Varying a nanobody against the regulator YhcF

The target is YhcF, a DNA-binding transcriptional regulator of the GntR family: MELTVDPSDPLPPYEQVRRRLHDLITAGALADDERLPPVRQLAGDLGLAAGTVARAYKLLEEEGLLLTRRGAGTRVRRSAGAGPRGRLLGEQTATFVARARELGFTADEIRRAVDGAL

The binder is a 122-residue nanobody, starting from this sequence: EVQLVESGGGLVQPGGSLRLSCAASGFTFSDYYMSWVRQAPGKGLEWIGRIVPDGTTNYNPSLESLVTISRDNSKNTLYLQMNSLRAEDTATYYCARHKDALQLLIPGKMYWGQGTTVTVSS

Computed backbone of the complex, before any changes:
Amino acid sequence: MELTVDPSDPLPPYEQVRRRLHDLITAGALADDERLPPVRQLAGDLGLAAGTVARAYKLLEEEGLLLTRRGAGTRVRRSAGAGPRGRLLGEQTATFVARARELGFTADEIRRAVDGAL
Amino acid sequence: EVQLVESGGGLVQPGGSLRLSCAASGFTFSDYYMSWVRQAPGKGLEWIGRIVPDGTTNYNPSLESLVTISRDNSKNTLYLQMNSLRAEDTATYYCARHKDALQLLIPGKMYWGQGTTVTVSS
């Protein structure tokens, strides 16, 4: 899938960028903790105003899919779900899975256990 | 001037192995992501994998068991090791330079070599 903006698409450019990045992140084409380019670099590469890309990044951060830290840049965040609720669940899930792996359980066993507890 | 020159292609029998090289010049090799991409006759481009400046590699899942990417920053050279080659691996193989995870997806923003042709045939 290419990352481009179609001027004939009725969606605004920032929403086109947001949607495509969202799809790349959720499909796993961008790895967790993957570094994204600075806003100005991506805007230059896409031929867009910096504000357009900045808005797309901000929306993805609000959705819980990107995290920006001073000195570390903007990175992909693949928590269990979008937003603060999803991040909390993702953190608890990561802890549980790590412990289950230490005990020797396979991914299939872990999935079945979670399904049974629901 | 940025240059990428692939080499090491040729005719190989099914089940064989081949190591491709990509000689890079005109830029600070160790600062860039490097990818291998291939194009079978009459087909579109297929991404094989990449190596990041820190040495981390990521592969197309369908090819992961057959290929290994490495780099030698002292020689400005990228490598692709391919094993257990099949007729469907017949393609032109290209190396590509890109700055980040997204630039590979943006048309016209990468530098490509001229390619080296691998033919897998009995």

The site combines the target's N-terminal residues M1 to T4, a loop region from G28 to P37, and helical residues including L21, L24, Q41, L42, D45 and L46. It is rich in leucine, with acidic side chains at E2, E34 and D45.

All structures and outcomes here come from computation, and none has been measured. Residues are numbered sequentially along each chain, without an antibody numbering scheme. Each design adds one mutation to the current lead, the best binder so far. At first that is the starting nanobody, which has no reliably predicted position on the target.

The first design, D100T in the binder's CDR3 loop, scores level with the start. Neither version settles convincingly on the target, so there are no contacts to compare, and D100 stays.

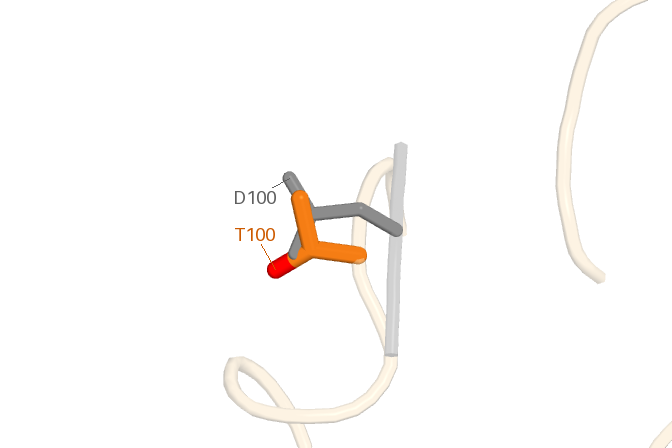
D100T with the old binder laid onto the new pose, the old side chain gray and the new orange; target residues, blue in other close-ups, are too distant to draw. These views use one predicted model apiece and draw its polar contacts as dashes; the text goes by what most predictions agree on, which may be fewer bonds.

L105W, also in CDR3, outperforms the start by a wide margin in silico. The nanobody now has a well-defined pose, with W105 resting against the target's M1, L24 and A29 and making a backbone-to-backbone hydrogen bond with target L3. The broad indole ring probably anchors the loop on this hydrophobic patch. This design becomes the current lead.

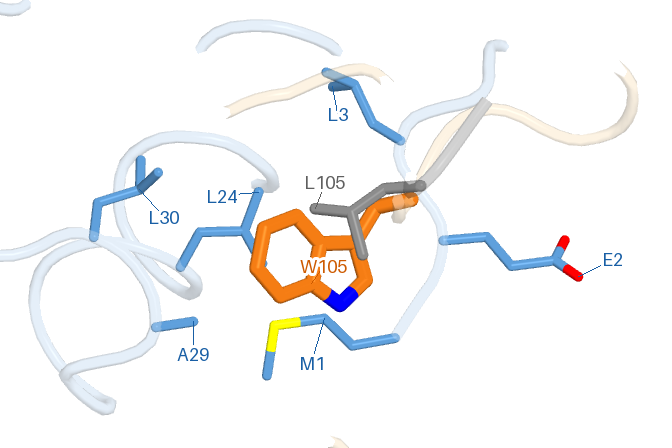
L105W with target residues M1, E2, L3, L24, A29 and L30.

Adding D100Y is predicted to be helpful. The aspartate touched the target's P37 and hydrogen-bonded to Q41, but sat near the like charge of D45. Tyrosine lies against P37, Q41 and L42 and hydrogen-bonds to D45, apparently turning a repulsion into an attraction while covering more surface. The current lead now carries Y100 and W105.

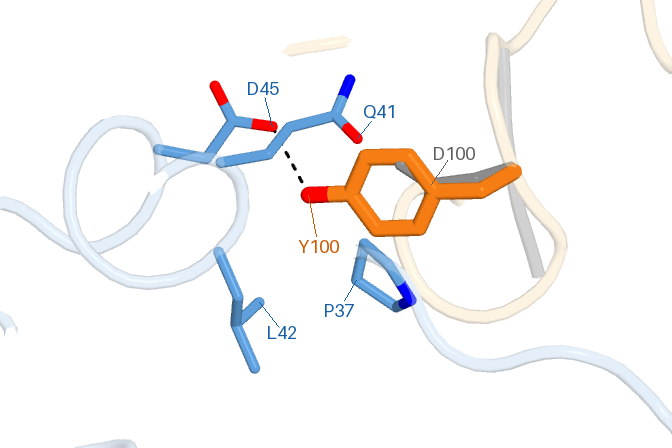
D100Y beside the target's P37, Q41, L42 and D45.

W105Y comes out far behind in the prediction. Tyrosine keeps the contacts with target L3, L24 and A29, and even adds a hydrogen bond to the A29 backbone. Elsewhere, although binder Y100 gains some packing, W47 and R50 lose their hold on target A29, and N58 leaves target A31. The smaller ring seems to seat the nanobody differently.

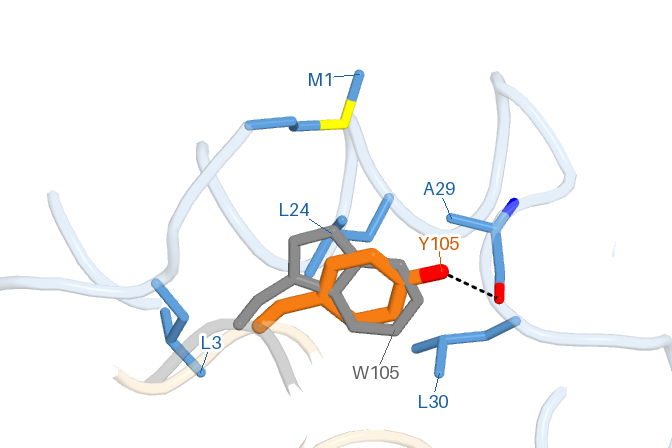
W105Y with target residues M1, L3, L24, A29 and L30.

Q103E, in CDR3, scores below the current lead. Glutamine hydrogen-bonds to the target's D45, whereas glutamate, nearly the same shape, puts a negative charge beside it. Repulsion in place of a bond is the likely cost.

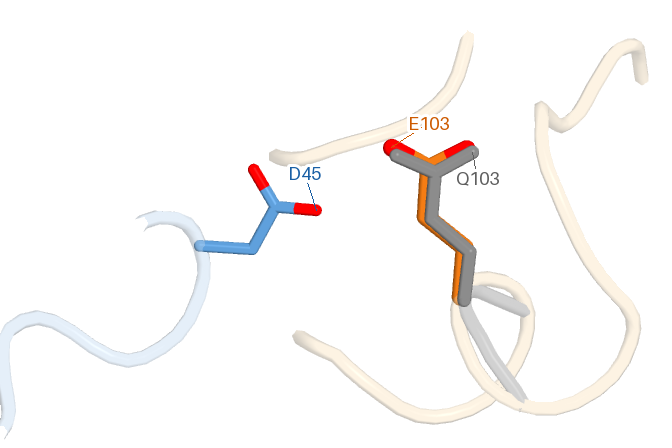
Q103E next to the target's D45.

In CDR2, R50L is predicted to be very harmful. Arginine forms a salt bridge with the target's E34 and a hydrogen bond to the A29 backbone. Short, nonpolar leucine can supply neither and finds no lasting contact, which probably explains the drop. Binder Y100 also loses touch with target L42.

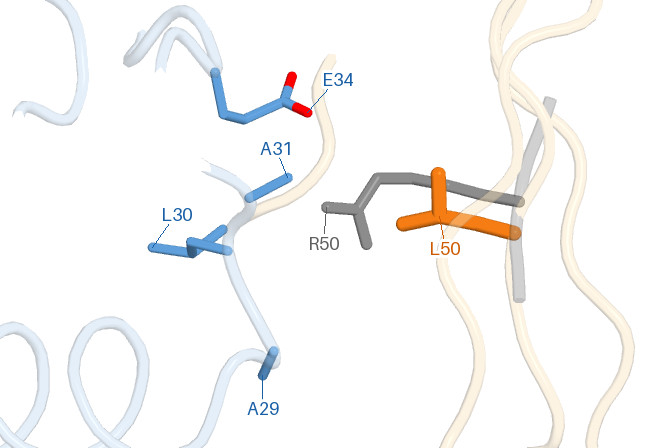
R50L with target residues A29, L30, A31 and E34.

Back in CDR3, L102F is far inferior by the score. Leucine nestles among the target's L3, L21, L30 and L42. Phenylalanine reaches these plus L24, L36 and P37, while binder N58 loses target A31. The longer list of neighbors does not explain the result, though the ring may be too bulky for the pocket.

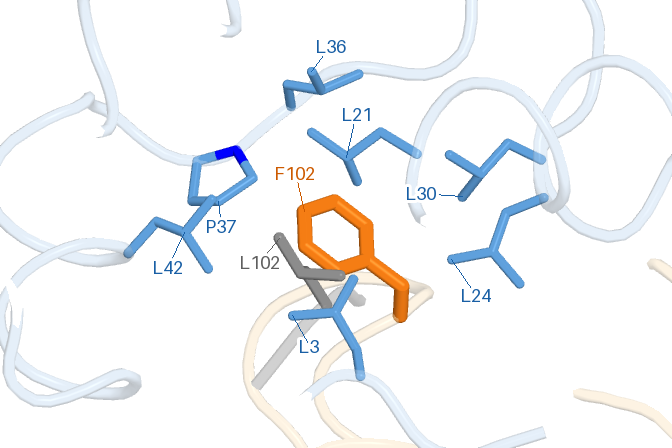
L102F among the target's L3, L21, L24, L30, L36, P37 and L42.

The CDR3 mutation K109Q underperforms badly in silico. Lysine lies against the target's D45. Glutamine stays there and adds a hydrogen bond to its backbone, but binder Q103 loses its own bond to D45. That loss, and the removal of a positive charge near an acid, may outweigh the gain.

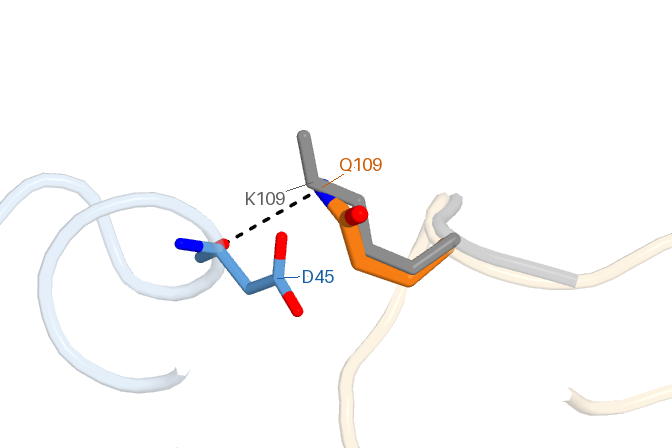
K109Q beside the target's D45.

Y100T scores far below the current lead. Threonine keeps none of tyrosine's contacts with target P37, Q41, L42 and D45, presumably because it is too short. Other contacts shift too, and binder Q103 again loses its bond to D45. Threonine made no difference in the first design, perhaps because there was no settled interface to affect.

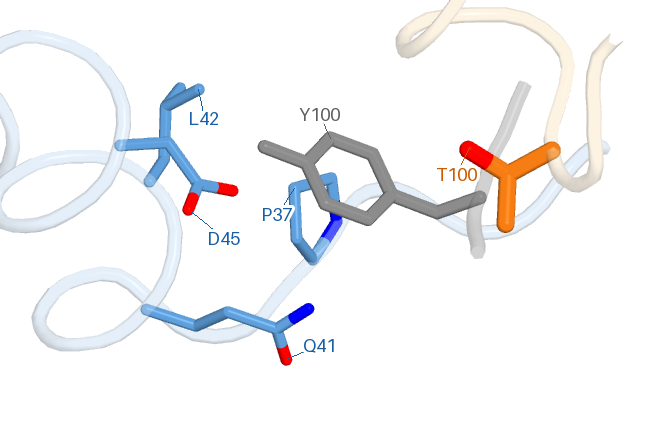
Y100T with target residues P37, Q41, L42 and D45.

With L102Y, the design falls far behind in the prediction. Where leucine fitted among the target's leucines, tyrosine leaves the nanobody without a dependable pose. As with phenylalanine, bulk is a plausible cause, and burying a hydroxyl in a greasy pocket may add to it.

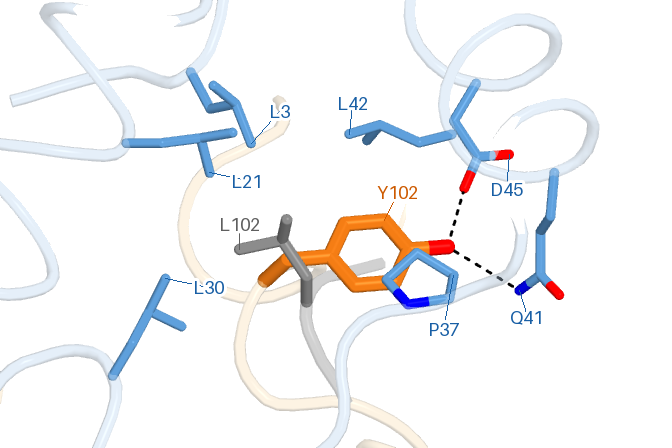
L102Y with target residues including L3, L21, L30 and L42.

K99H, in CDR3, is predicted to be strongly harmful. Lysine only grazes the target's Q41, yet with histidine the complex can no longer be modelled reliably. So slight a contact does not account for this; K99 may help shape the loop.

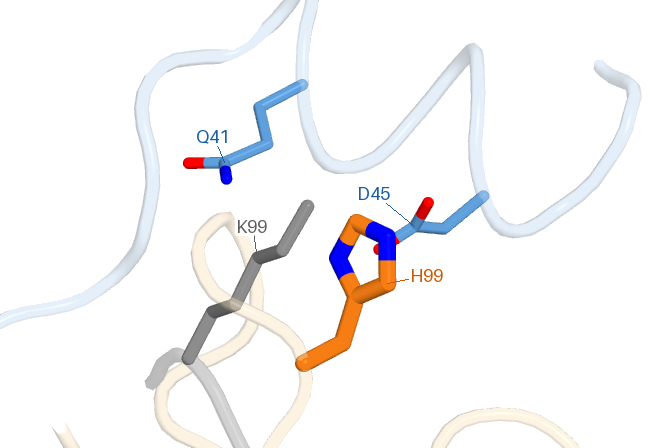
K99H laid onto the earlier design's pose, near target Q41 and D45.

W105I is much inferior to the current lead by the score. Tryptophan covered the target's L24 and A29, and with isoleucine no trustworthy pose remains. Hydrophobicity alone appears insufficient here.

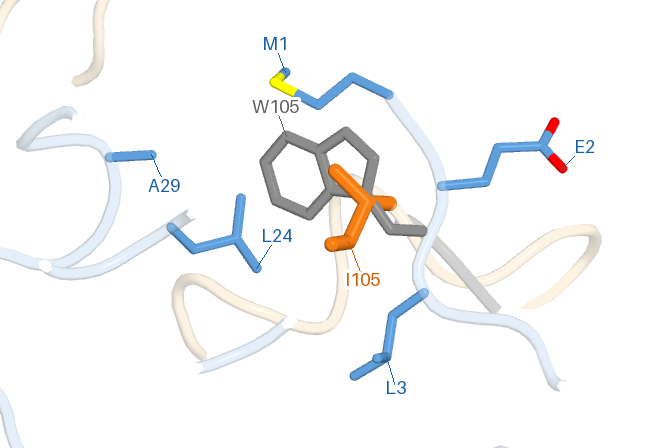
W105I with target residues M1, E2, L3, L24 and A29.

Q103G underperforms heavily in silico. Glycine removes the side chain that hydrogen-bonds to target D45, and the nanobody's placement becomes uncertain. Both the missing bond and a more flexible CDR3 could contribute.

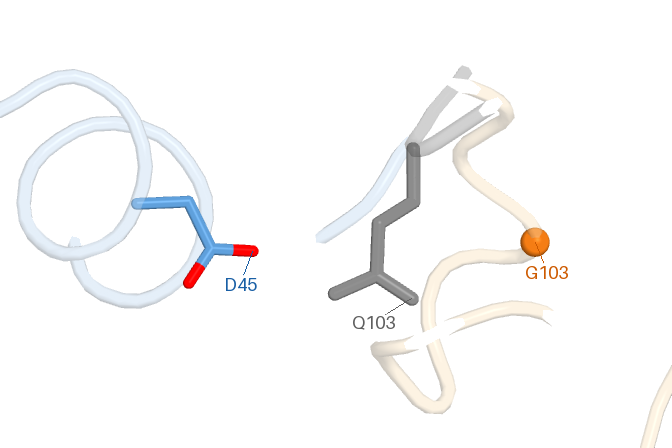
Q103G laid onto the earlier design's pose, near target D45.

W105L, which restores the starting residue, scores far below the current lead. Leucine keeps the backbone bond to target L3 and touches E2 and L24, but no longer reaches A29. The binder's W47, R50 and N58 lose the same contacts as with W105Y, suggesting again that the full indole helps hold them against the target's loop.

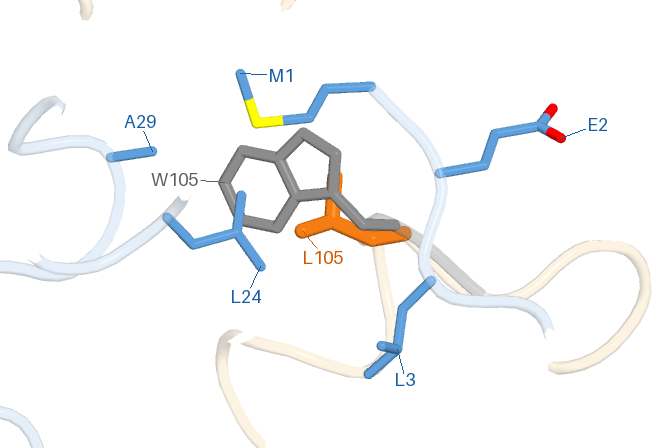
W105L beside the target's M1, E2, L3, L24 and A29.

M110F, near the end of CDR3, comes out ahead in the prediction. Neither methionine nor phenylalanine makes a persistent contact with the target, so the interface offers no direct explanation. The ring may steady CDR3 against the body of the nanobody. F110 joins Y100 and W105 in the current lead.

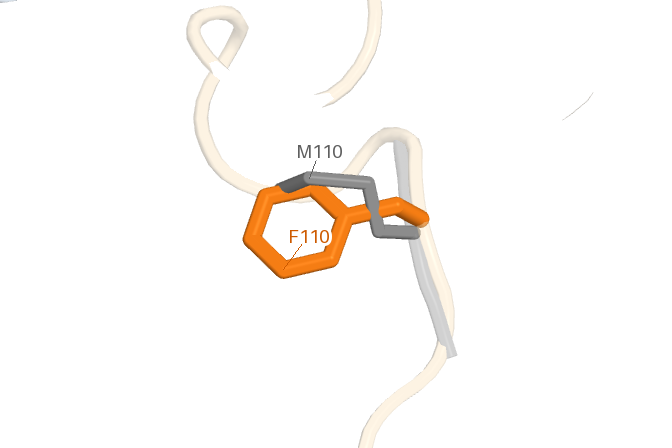
M110F, with no target residue close enough to draw.

A101I, in CDR3, is predicted to do substantial harm. Alanine sits against the target's E34, and isoleucine also reaches L30. However, the hydrogen bonds from binder R50 to target A29 and from binder N58 to target E34 disappear, as does the contact of binder P107 with target E2. The larger side chain probably crowds its polar neighbors.

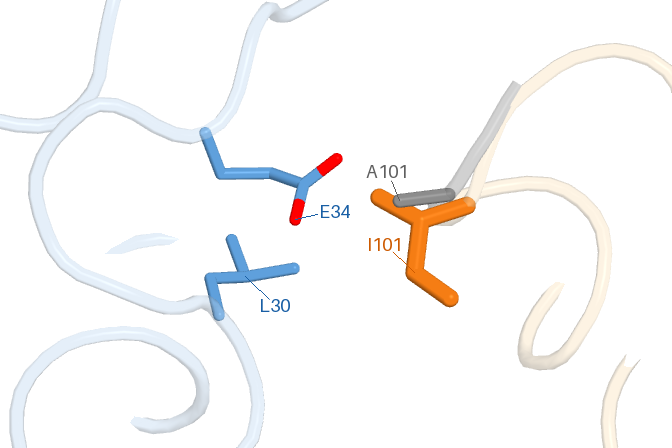
A101I with target residues L30 and E34.

Y100F comes out far behind the current lead in the prediction. Without the hydroxyl, the hydrogen bond to target D45 is gone, and the ring leaves Q41 and L42 to lie along R35 to P38. Binder K109 gains a salt bridge with D45, but N58 loses its bond to target E34. The hydroxyl seems to hold the ring in place, and Y100 stays.

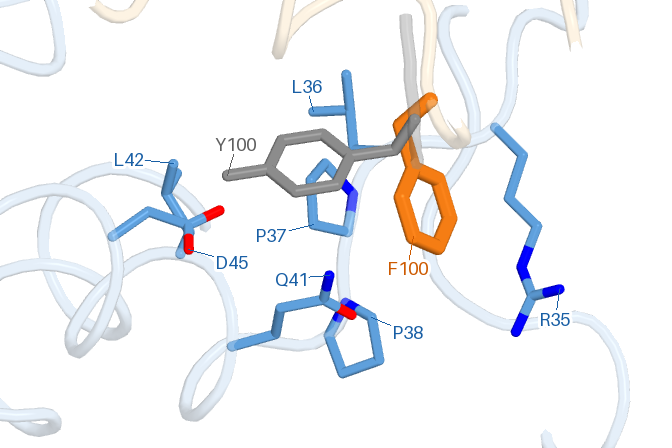
Y100F with target residues R35 to P38, Q41, L42 and D45.

The best design overall combines D100Y, L105W and M110F, and is far superior to the start by the score, with a confidently modelled interface. Its sequence is: EVQLVESGGGLVQPGGSLRLSCAASGFTFSDYYMSWVRQAPGKGLEWIGRIVPDGTTNYNPSLESLVTISRDNSKNTLYLQMNSLRAEDTATYYCARHKYALQLWIPGKFYWGQGTTVTVSS

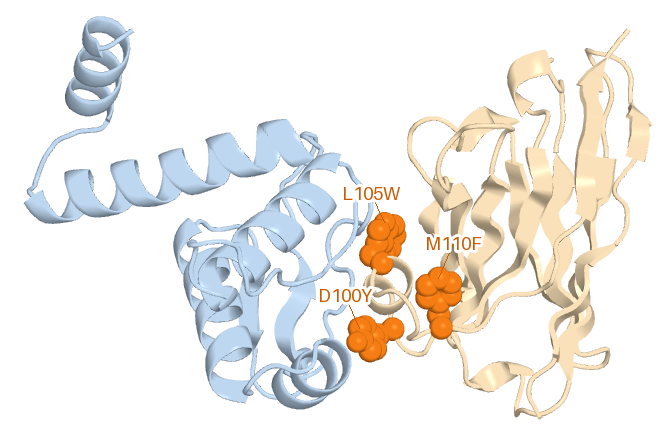
The final complex, with the target pale blue, the binder pale orange and the side chains from D100Y, L105W and M110F as orange spheres.

Against this target, the predictions favor a CDR3 that matches the leucine-rich surface with side chains of particular sizes. Binder position 105 does best with tryptophan over target L24 and A29, position 102 with leucine in the hydrophobic pocket, and position 101 with a small alanine. Around that core, they favor polar partners for the target's acids: R50 and N58 for E34, and Y100 with its hydroxyl, Q103 and K109 for D45. They also prefer lysine at binder position 99 and phenylalanine at 110, despite little or no target contact.

The predictions argue against negative charges near target D45, aromatic rings at binder position 102, extra bulk at 101 and smaller replacements for W105 or Y100. A new contact is no guarantee of a better design, since several mutations here gain one locally while costing others across the interface.